# Fitting a minibinder to a NUDIX domain surface

The surface this binder covers is a patchwork of strands and loops on a NUDIX domain-containing protein from Chloroflexota. Nonpolar and aromatic side chains lie among acidic and basic ones, facing a 69-residue minibinder with three helices.

Target sequence: MIPRTLCFITYGDEVLLLKGAPDKRIWANRYNGIGGHIERGEEIWTAARREIREETGLEVTDLRLRGIVHVDAGDPQRGVLLFVFTARSPTRQVSPSQEGTLVWVPWQDALHLDLVEDLPTLLPRLFQGPENAPPFLAHYRYDDQDRLVITFADL

Starting binder: SNKELIRKNQKIFPELAIEKGLFDDIDKIKTFRQIYKQFQEMLDSDDEEQNLIKLGELLAYIAIVLASQ

Co-folded model of the target and the binder:
Amino acid sequence: MIPRTLCFITYGDEVLLLKGAPDKRIWANRYNGIGGHIERGEEIWTAARREIREETGLEVTDLRLRGIVHVDAGDPQRGVLLFVFTARSPTRQVSPSQEGTLVWVPWQDALHLDLVEDLPTLLPRLFQGPENAPPFLAHYRYDDQDRLVITFADL
Amino acid sequence: SNKELIRKNQKIFPELAIEKGLFDDIDKIKTFRQIYKQFQEMLDSDDEEQNLIKLGELLAYIAIVLASQ
Repeated sequence: MIPRTLCFITYGDEVLLLKGAPDKRIWANRYNGIGGHIERGEEIWTAARREIREETGLEVTDLRLRGIVHVDAGDPQRGVLLFVFTARSPTRQVSPSQEGTLVWVPWQDALHLDLVEDLPTLLPRLFQGPENAPPFLAHYRYDDQDRLVITFADL
Repeated sequence: SNKELIRKNQKIFPELAIEKGLFDDIDKIKTFRQIYKQFQEMLDSDDEEQNLIKLGELLAYIAIVLASQ
């Protein structure tokens, strides 16, 4: 299992997204949250704060685990365990990213962007519901037509 | 045999994909899965000539995908 973080940082009603660099032929200009690998021995909240600081320069508050996702990659020995967070930023001021362009956008307007395939499902789940909802559990798999299928666990 | 060569490449590919960042987001994982599935389809086929052609094409595509990182 490959442990990773995925963070959605807010300022007011806006969420911070990373627009992929235009020179990435296959994945150019796709929008995602702030993510990174959790290092061996690293505490998960520490990893999330480190990735946020490294990618954006932000010192966030109210960092909350919002969900855990098991991603089935099709290899029986390998998958991704994805820890999904939200956090609040005291400022809109971000450092330039080497991975692309950081953009603040109201989360509802983000639904019209060229989002990485899971975000159209994740963003409403994170921002339409109660702020104090328990963390969700989800499973990602690909069907025979290579479409992403997301199943949320009933708790 | 052709199947032995296909199995060898299918075994090596996941480690290379991890190293080259194909597990970094859901779109890249989709690409990994599509490639991995093609290895399995070749192993399930008895068309030896077609399997060799498909393997050559797949290895060329993998090179393009990994260079796009």

Every structure and outcome here is a computed prediction, with no laboratory measurement behind it. Each candidate is made from and compared with the baseline, the best design so far.

## Helices 2 and 3 and their surroundings

For predicted binding, is R to H at position 33 an upgrade or a downgrade? A downgrade. The binder's R33 rests against target Y142, hydrogen-bonds to its backbone and forms a salt bridge with target D146. Histidine yields no reliable pose, plausibly because it is shorter and mostly uncharged.

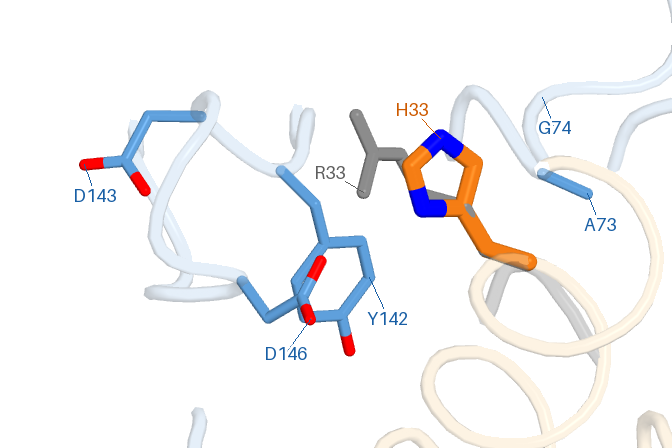
R to H at position 33, overlaid on the baseline pose near target Y142 and D146, with the old side chain gray, the new one orange and target residues blue. In every panel, a dashed line is a polar contact in that particular model; only those that persist from model to model count as bonds in the text.

Is a candidate with I to T at position 26, F to Y at 32 and S to D at 68 expected to keep, gain or lose binding? It is likely to lose a great deal. In the baseline, binder I26 nestles among target V71, D118, Y140 and L148, F32 lies against target A73 and D75, and S68 touches the target's own I26. The candidate cannot be placed reliably, and no single substitution can be blamed.

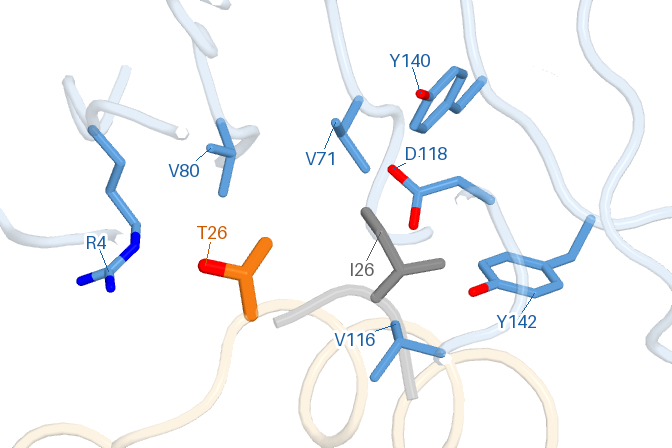
I to T at position 26, overlaid on the baseline pose near target V71, D118 and Y140.

Might S to D at position 68, on its own, be expected to bind more poorly? Yes, much poorer binding is predicted. A small neutral residue beside target I26 becomes charged, and no dependable pose emerges. The serine's modest contact does not explain so large a drop.

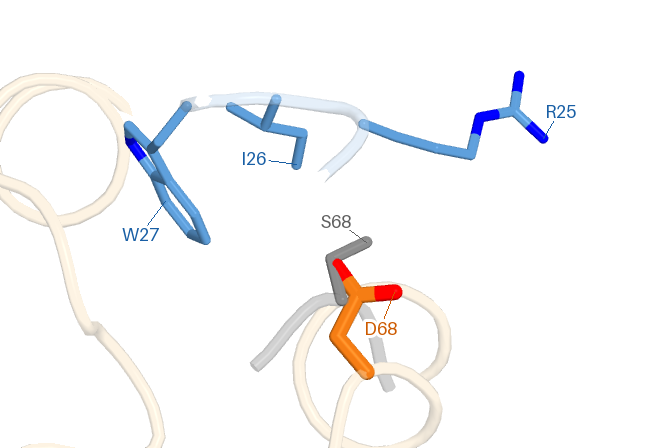
S to D at position 68, overlaid on the baseline pose near target R25, I26 and W27.

Does I to M at position 26 enhance predicted affinity over the baseline? No, it is greatly diminished. Methionine keeps the nonpolar character that the binder's isoleucine presents to target V71 and Y140, yet the model finds no convincing arrangement. The contacts leave the cause open.

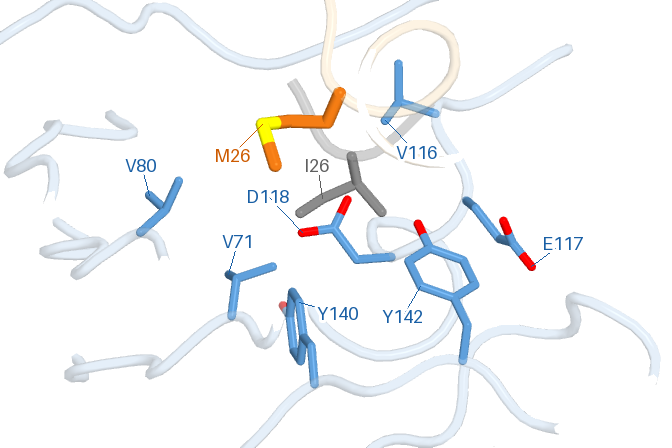
I to M at position 26, overlaid on the baseline pose near target V71, D118 and Y140.

Are I to K at position 12, F to Y at 32 and S to D at 68 likely to make the binder stickier? Yes, likely stickier, and this candidate becomes the baseline. Binder Y32 keeps phenylalanine's packing and adds a hydrogen bond to target D75. D68 spreads along the target loop from K24 to W27, hydrogen-bonding to the backbone of R25 and I26, where amide groups can suit a carboxylate. A few contacts lapse, including the salt bridge from binder K37 to target D146.

Position 12 has no lasting target contact before or after. Since D68 fares badly alone, the gain belongs to the combination.

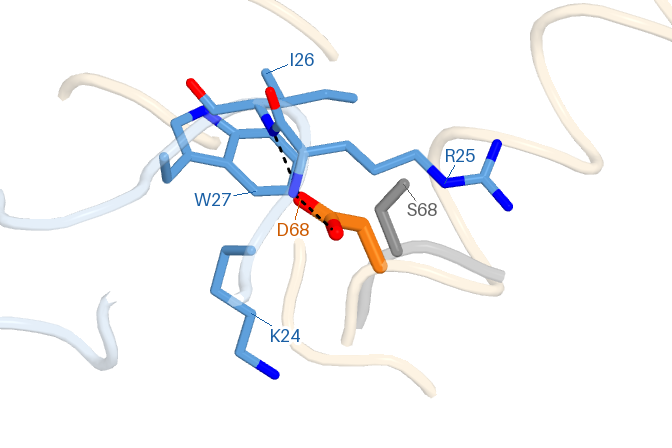
S to D at position 68, with target K24, R25, I26 and W27.

For predicted binding, are E to D at position 15, I to H at 26, K to R at 28 and D to H at 68 an upgrade or a downgrade? A steep downgrade, with no trustworthy pose. The substitutions shorten the binder's salt-bridge partner for target R78, put a polar ring by target V71, alter a contact with target W27 and remove the carboxylate from the target's K24 loop. Any of these could contribute.

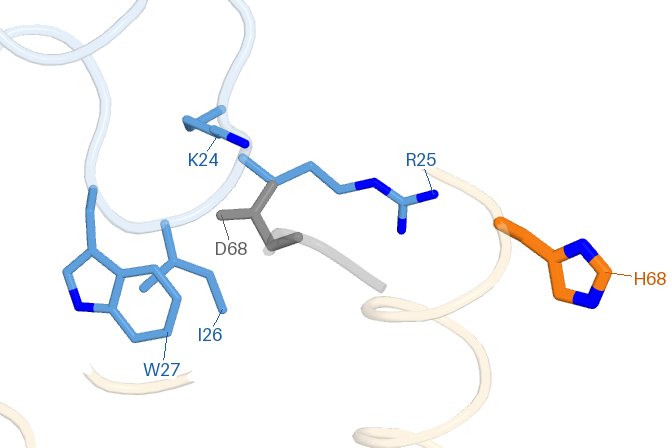
D to H at position 68, overlaid on the baseline pose near target K24, R25, I26 and W27.

## Helix 1, the connecting loop and helix 2

Should I to V at position 18, F to T at 23 and K to S at 28 keep, gain or lose binding? A heavy loss is predicted. Binder I18 touches target I2, F23 sits against target I2, R78 and V80, and K28 leans on target W27. All three shrink, so lost packing may be why no credible pose remains.

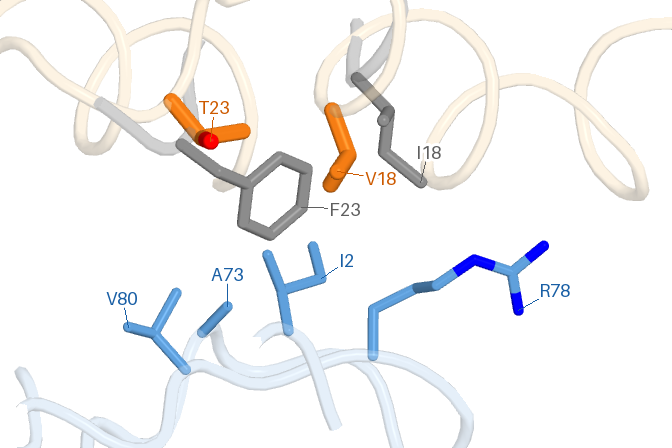
F to T at position 23 and I to V at 18, overlaid on the baseline pose near target I2, R78 and V80.

Might F to P at position 23, T to N at 31, Y to E at 32 and Q to M at 34 be expected to weaken binding? Yes, far weaker binding is expected, and the pose is unresolved. The binder loses two aromatic rings, changes a contact with target W27 and gives up the amide of Q34, which hydrogen-bonds to target D146. E32 might also repel target D75, but these effects cannot be separated.

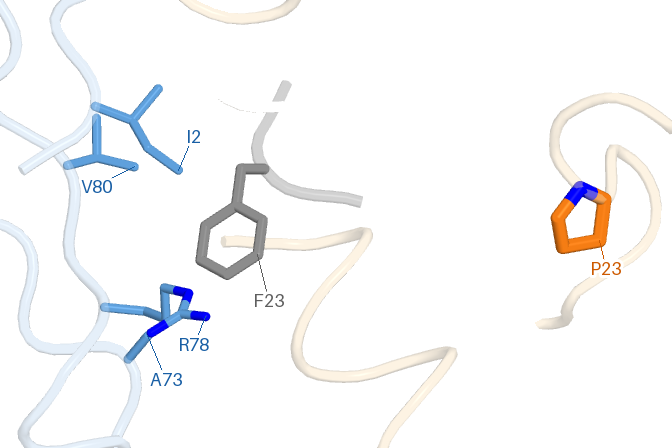
F to P at position 23, overlaid on the baseline pose near target I2, R78 and V80.

Does F to Q at position 23 raise predicted affinity? No, it falls sharply, and the binder has no secure placement. This substitution isolates the ring that covers target I2, R78 and V80. A flexible polar amide is probably a poor replacement for that broad nonpolar face.

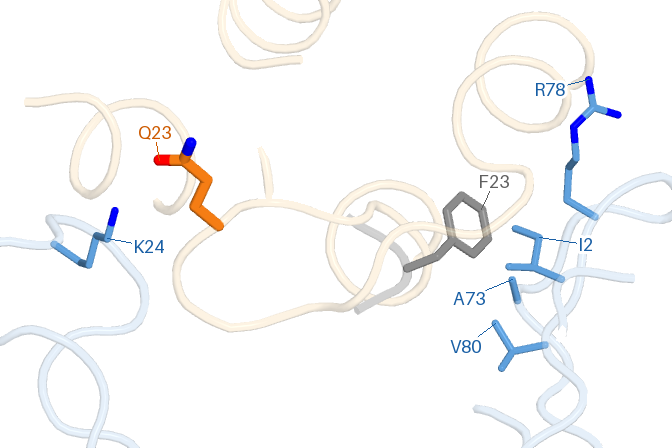
F to Q at position 23, overlaid on the baseline pose near target I2, R78 and V80.

Is T to D at position 31 likely to make the binder stickier? No, likely far less sticky. Binder T31 lies against target W27, whereas the aspartate candidate has no reliable pose. Pressing a charge against an aromatic ring, in place of threonine's methyl group, may be costly.

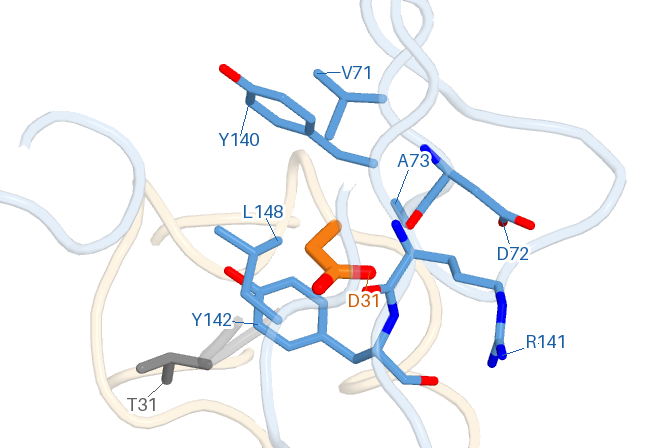
T to D at position 31, overlaid on the baseline pose with target V71, A73, Y140 and Y142.

For predicted binding, is R to D at position 33 an upgrade or a downgrade? A severe downgrade, without a dependable pose. Here binder R33 hydrogen-bonds to the backbone of target Y142 and D143 and pairs with D146. Aspartate reverses the charge in an acidic neighborhood. Together with the histidine result, this suggests that the site favors a long, positive side chain.

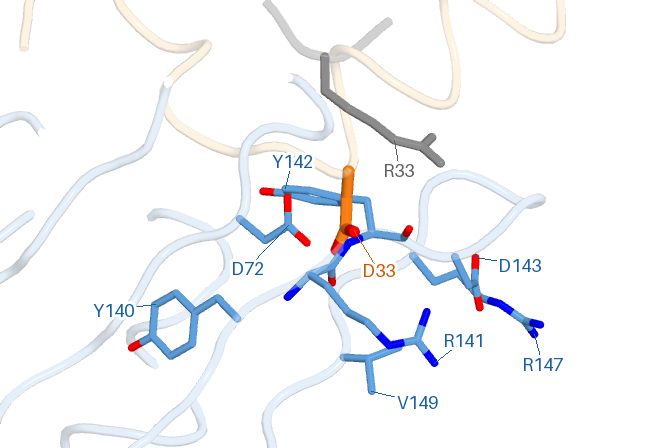
R to D at position 33, overlaid on the baseline pose near target Y142 and D143.

Is I to E at position 18 expected to keep, gain or lose binding? It is likely to gain, and E18 joins the baseline. Glutamate preserves the binder's contact with target I2 and adds a salt bridge to target R78, while binder K37 regains its bridge to target D146. A carbon chain ending in a negative charge seems well matched to this partly nonpolar, partly basic spot.

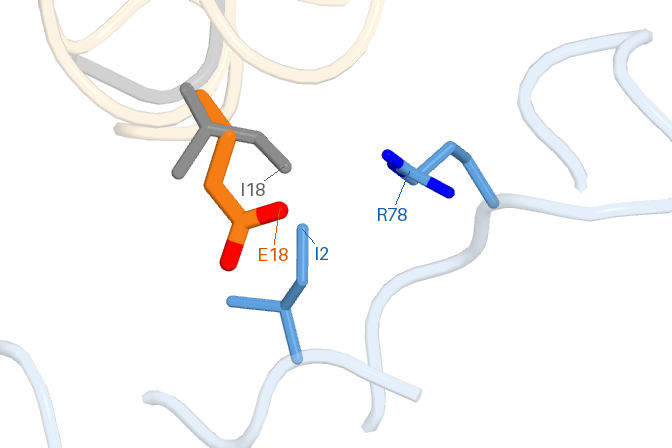
I to E at position 18, with target I2 and R78.

## Helix 2 and its neighbors

Might Y to N at position 32 be expected to bind more poorly? Yes, much poorer binding is predicted, with no convincing pose. Binder Y32 lies against target A73 and D75 and hydrogen-bonds to D75. Asparagine can also donate hydrogen bonds, so the loss probably reflects the missing ring and reach.

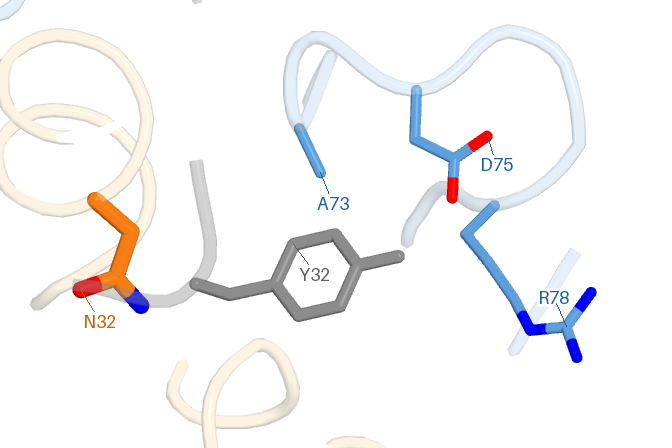
Y to N at position 32, overlaid on the baseline pose near target A73, D75 and R78.

Does K to R at position 37 enhance predicted affinity? No, it is comparable, and the baseline keeps lysine. Both residues form a salt bridge with target D146, and only a few contacts change elsewhere. Either positive group appears adequate.

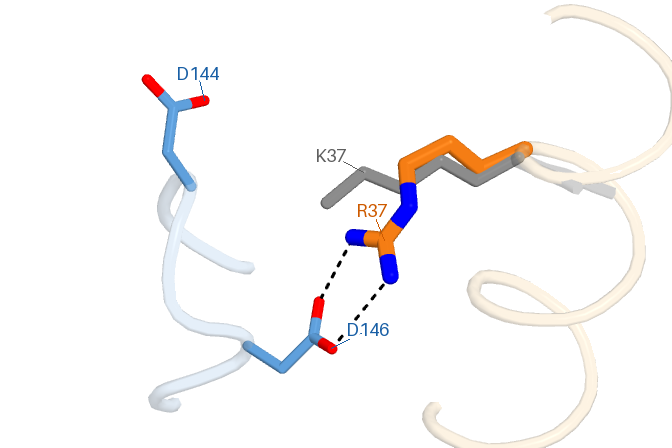
K to R at position 37, with target D144 and D146.

Is I to M at position 26 likely to make the present baseline stickier? Yes, likely stickier, and M26 is carried forward. It keeps the contacts with target V71, D118 and Y140 and the backbone hydrogen bond to Y142, while trading packing against L148 for packing against Y142. Binder D25 also reaches target V116. The same substitution fares very badly in the starting design, so its value evidently depends on the rest of the binder, in a way these contacts do not explain.

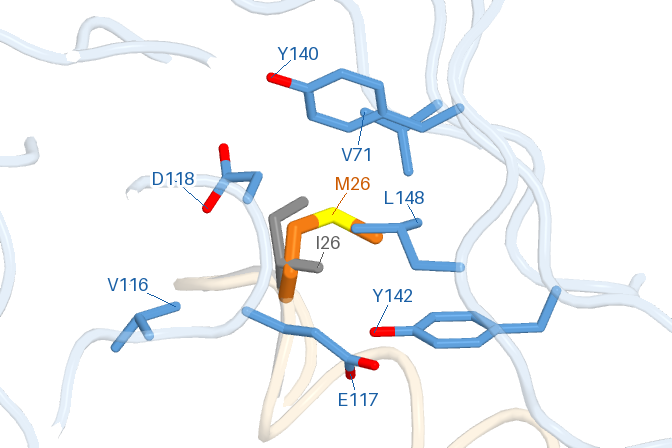
I to M at position 26, with target V71, D118, Y140, Y142 and L148.

For predicted binding, are P to A at position 14, M to P at 26, M to L at 42 and A to K at 63 an upgrade or a downgrade? An upgrade, and all four enter the baseline. Binder A14 still touches target R78, while positions 42 and 63 have no lasting target contact before or after. P26 leaves target V71 but meets V116 and L148, keeping D118, Y140 and the backbone hydrogen bond to Y142. Proline is often comfortable at the start of a helix and may steady helix 2, though its share of the gain is unknown.

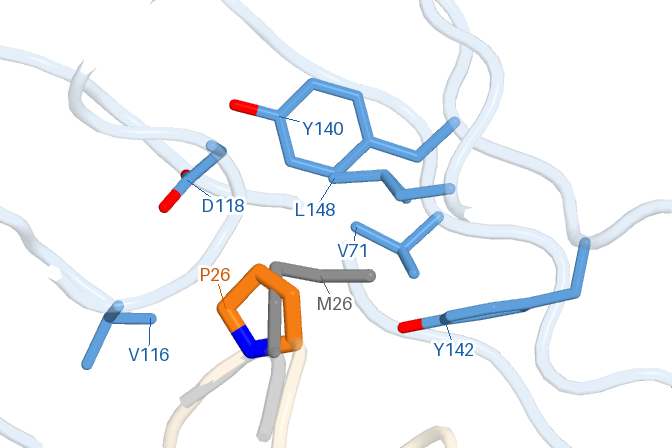
M to P at position 26, with target V116, D118, Y140, Y142 and L148.

## Around the binder's first loop

Should E to P at position 15, F to L at 23 and K to M at 30 keep, gain or lose binding? A loss is predicted. Binder position 15 only grazes target R78 either way. L23 retains target I2 but lets go of R78 and V80. M30 still lies against target Y142 and D146, but lacks lysine's salt bridge to E117 and hydrogen bond to the D146 backbone. The changes at 23 and 30 are both plausible causes.

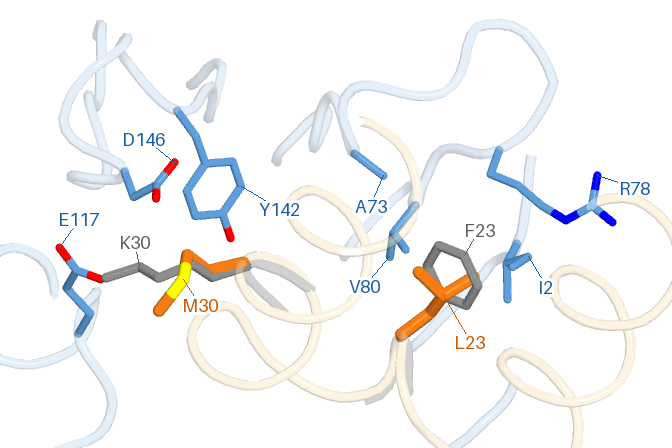
F to L at position 23 and K to M at 30, with target I2, R78, V80, E117 and D146.

Might L to Q at position 22, P to D at 26 and V to T at 65 be expected to weaken binding? Yes, far weaker binding is expected, and the binder shifts. Its positions 22 and 65 lose their hold on target W27 and I26, respectively. Binder D26 leaves proline's site for target W27, and D25 and D27 part from target V116. Repulsion from target D118 may contribute, but all three substitutions replace nonpolar contacts with polar groups.

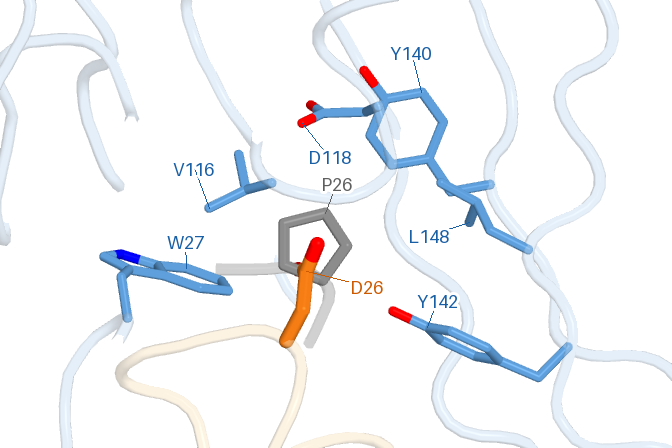
P to D at position 26, with target W27, V116, D118 and Y140.

Does D to S at position 24 enhance predicted affinity? No, it is comparable, and D24 stays. The binder's aspartate forms a salt bridge with target R4, which serine hardly reaches. That pairing appears dispensable here.

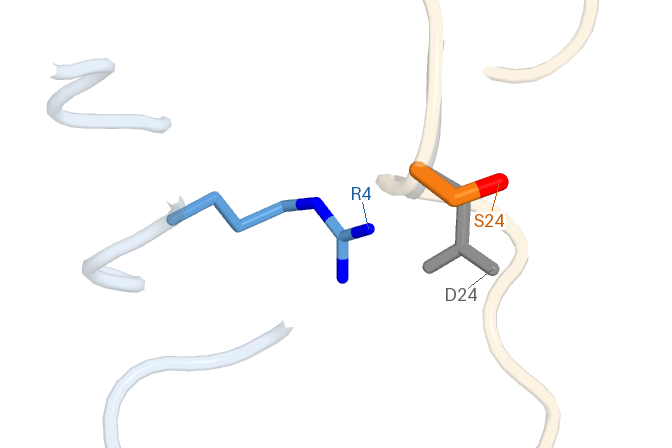
D to S at position 24, with target R4.

## The whole interface

The best design is the baseline carrying K12, A14, E18, P26, Y32, L42, K63 and D68. It is predicted to bind far better than the start, with a confidently modelled interface.

Final binder: SNKELIRKNQKKFAELAEEKGLFDDPDKIKTYRQIYKQFQELLDSDDEEQNLIKLGELLAYIKIVLADQ

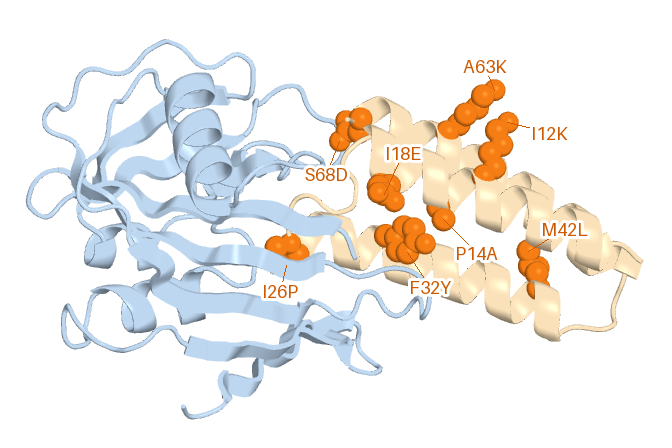
The final complex, with the target pale blue, the binder pale orange and side chains that differ from the start shown as orange spheres.

The predictions favor aromatic rings at binder position 23, over target I2, R78 and V80, and at 32, where tyrosine hydrogen-bonds to target D75. They favor a nonpolar residue at 26 beside target Y140, though which one suits depends on the surrounding sequence. Aspartate at 68, along the target's K24 loop, is likewise favored only in combination.

The favored charges complement the target: glutamate at binder position 18 for target R78, arginine at 33 for D146 and, less certainly, lysine at 30 for E117. Position 37 accepts lysine or arginine, and 24 tolerates serine. The predictions argue against smaller or polar replacements for the rings at 23 and 32, aspartate at 31 and loss of the positive charge at 33. Polar residues at 26 also look unfavorable, although they appear only alongside other substitutions.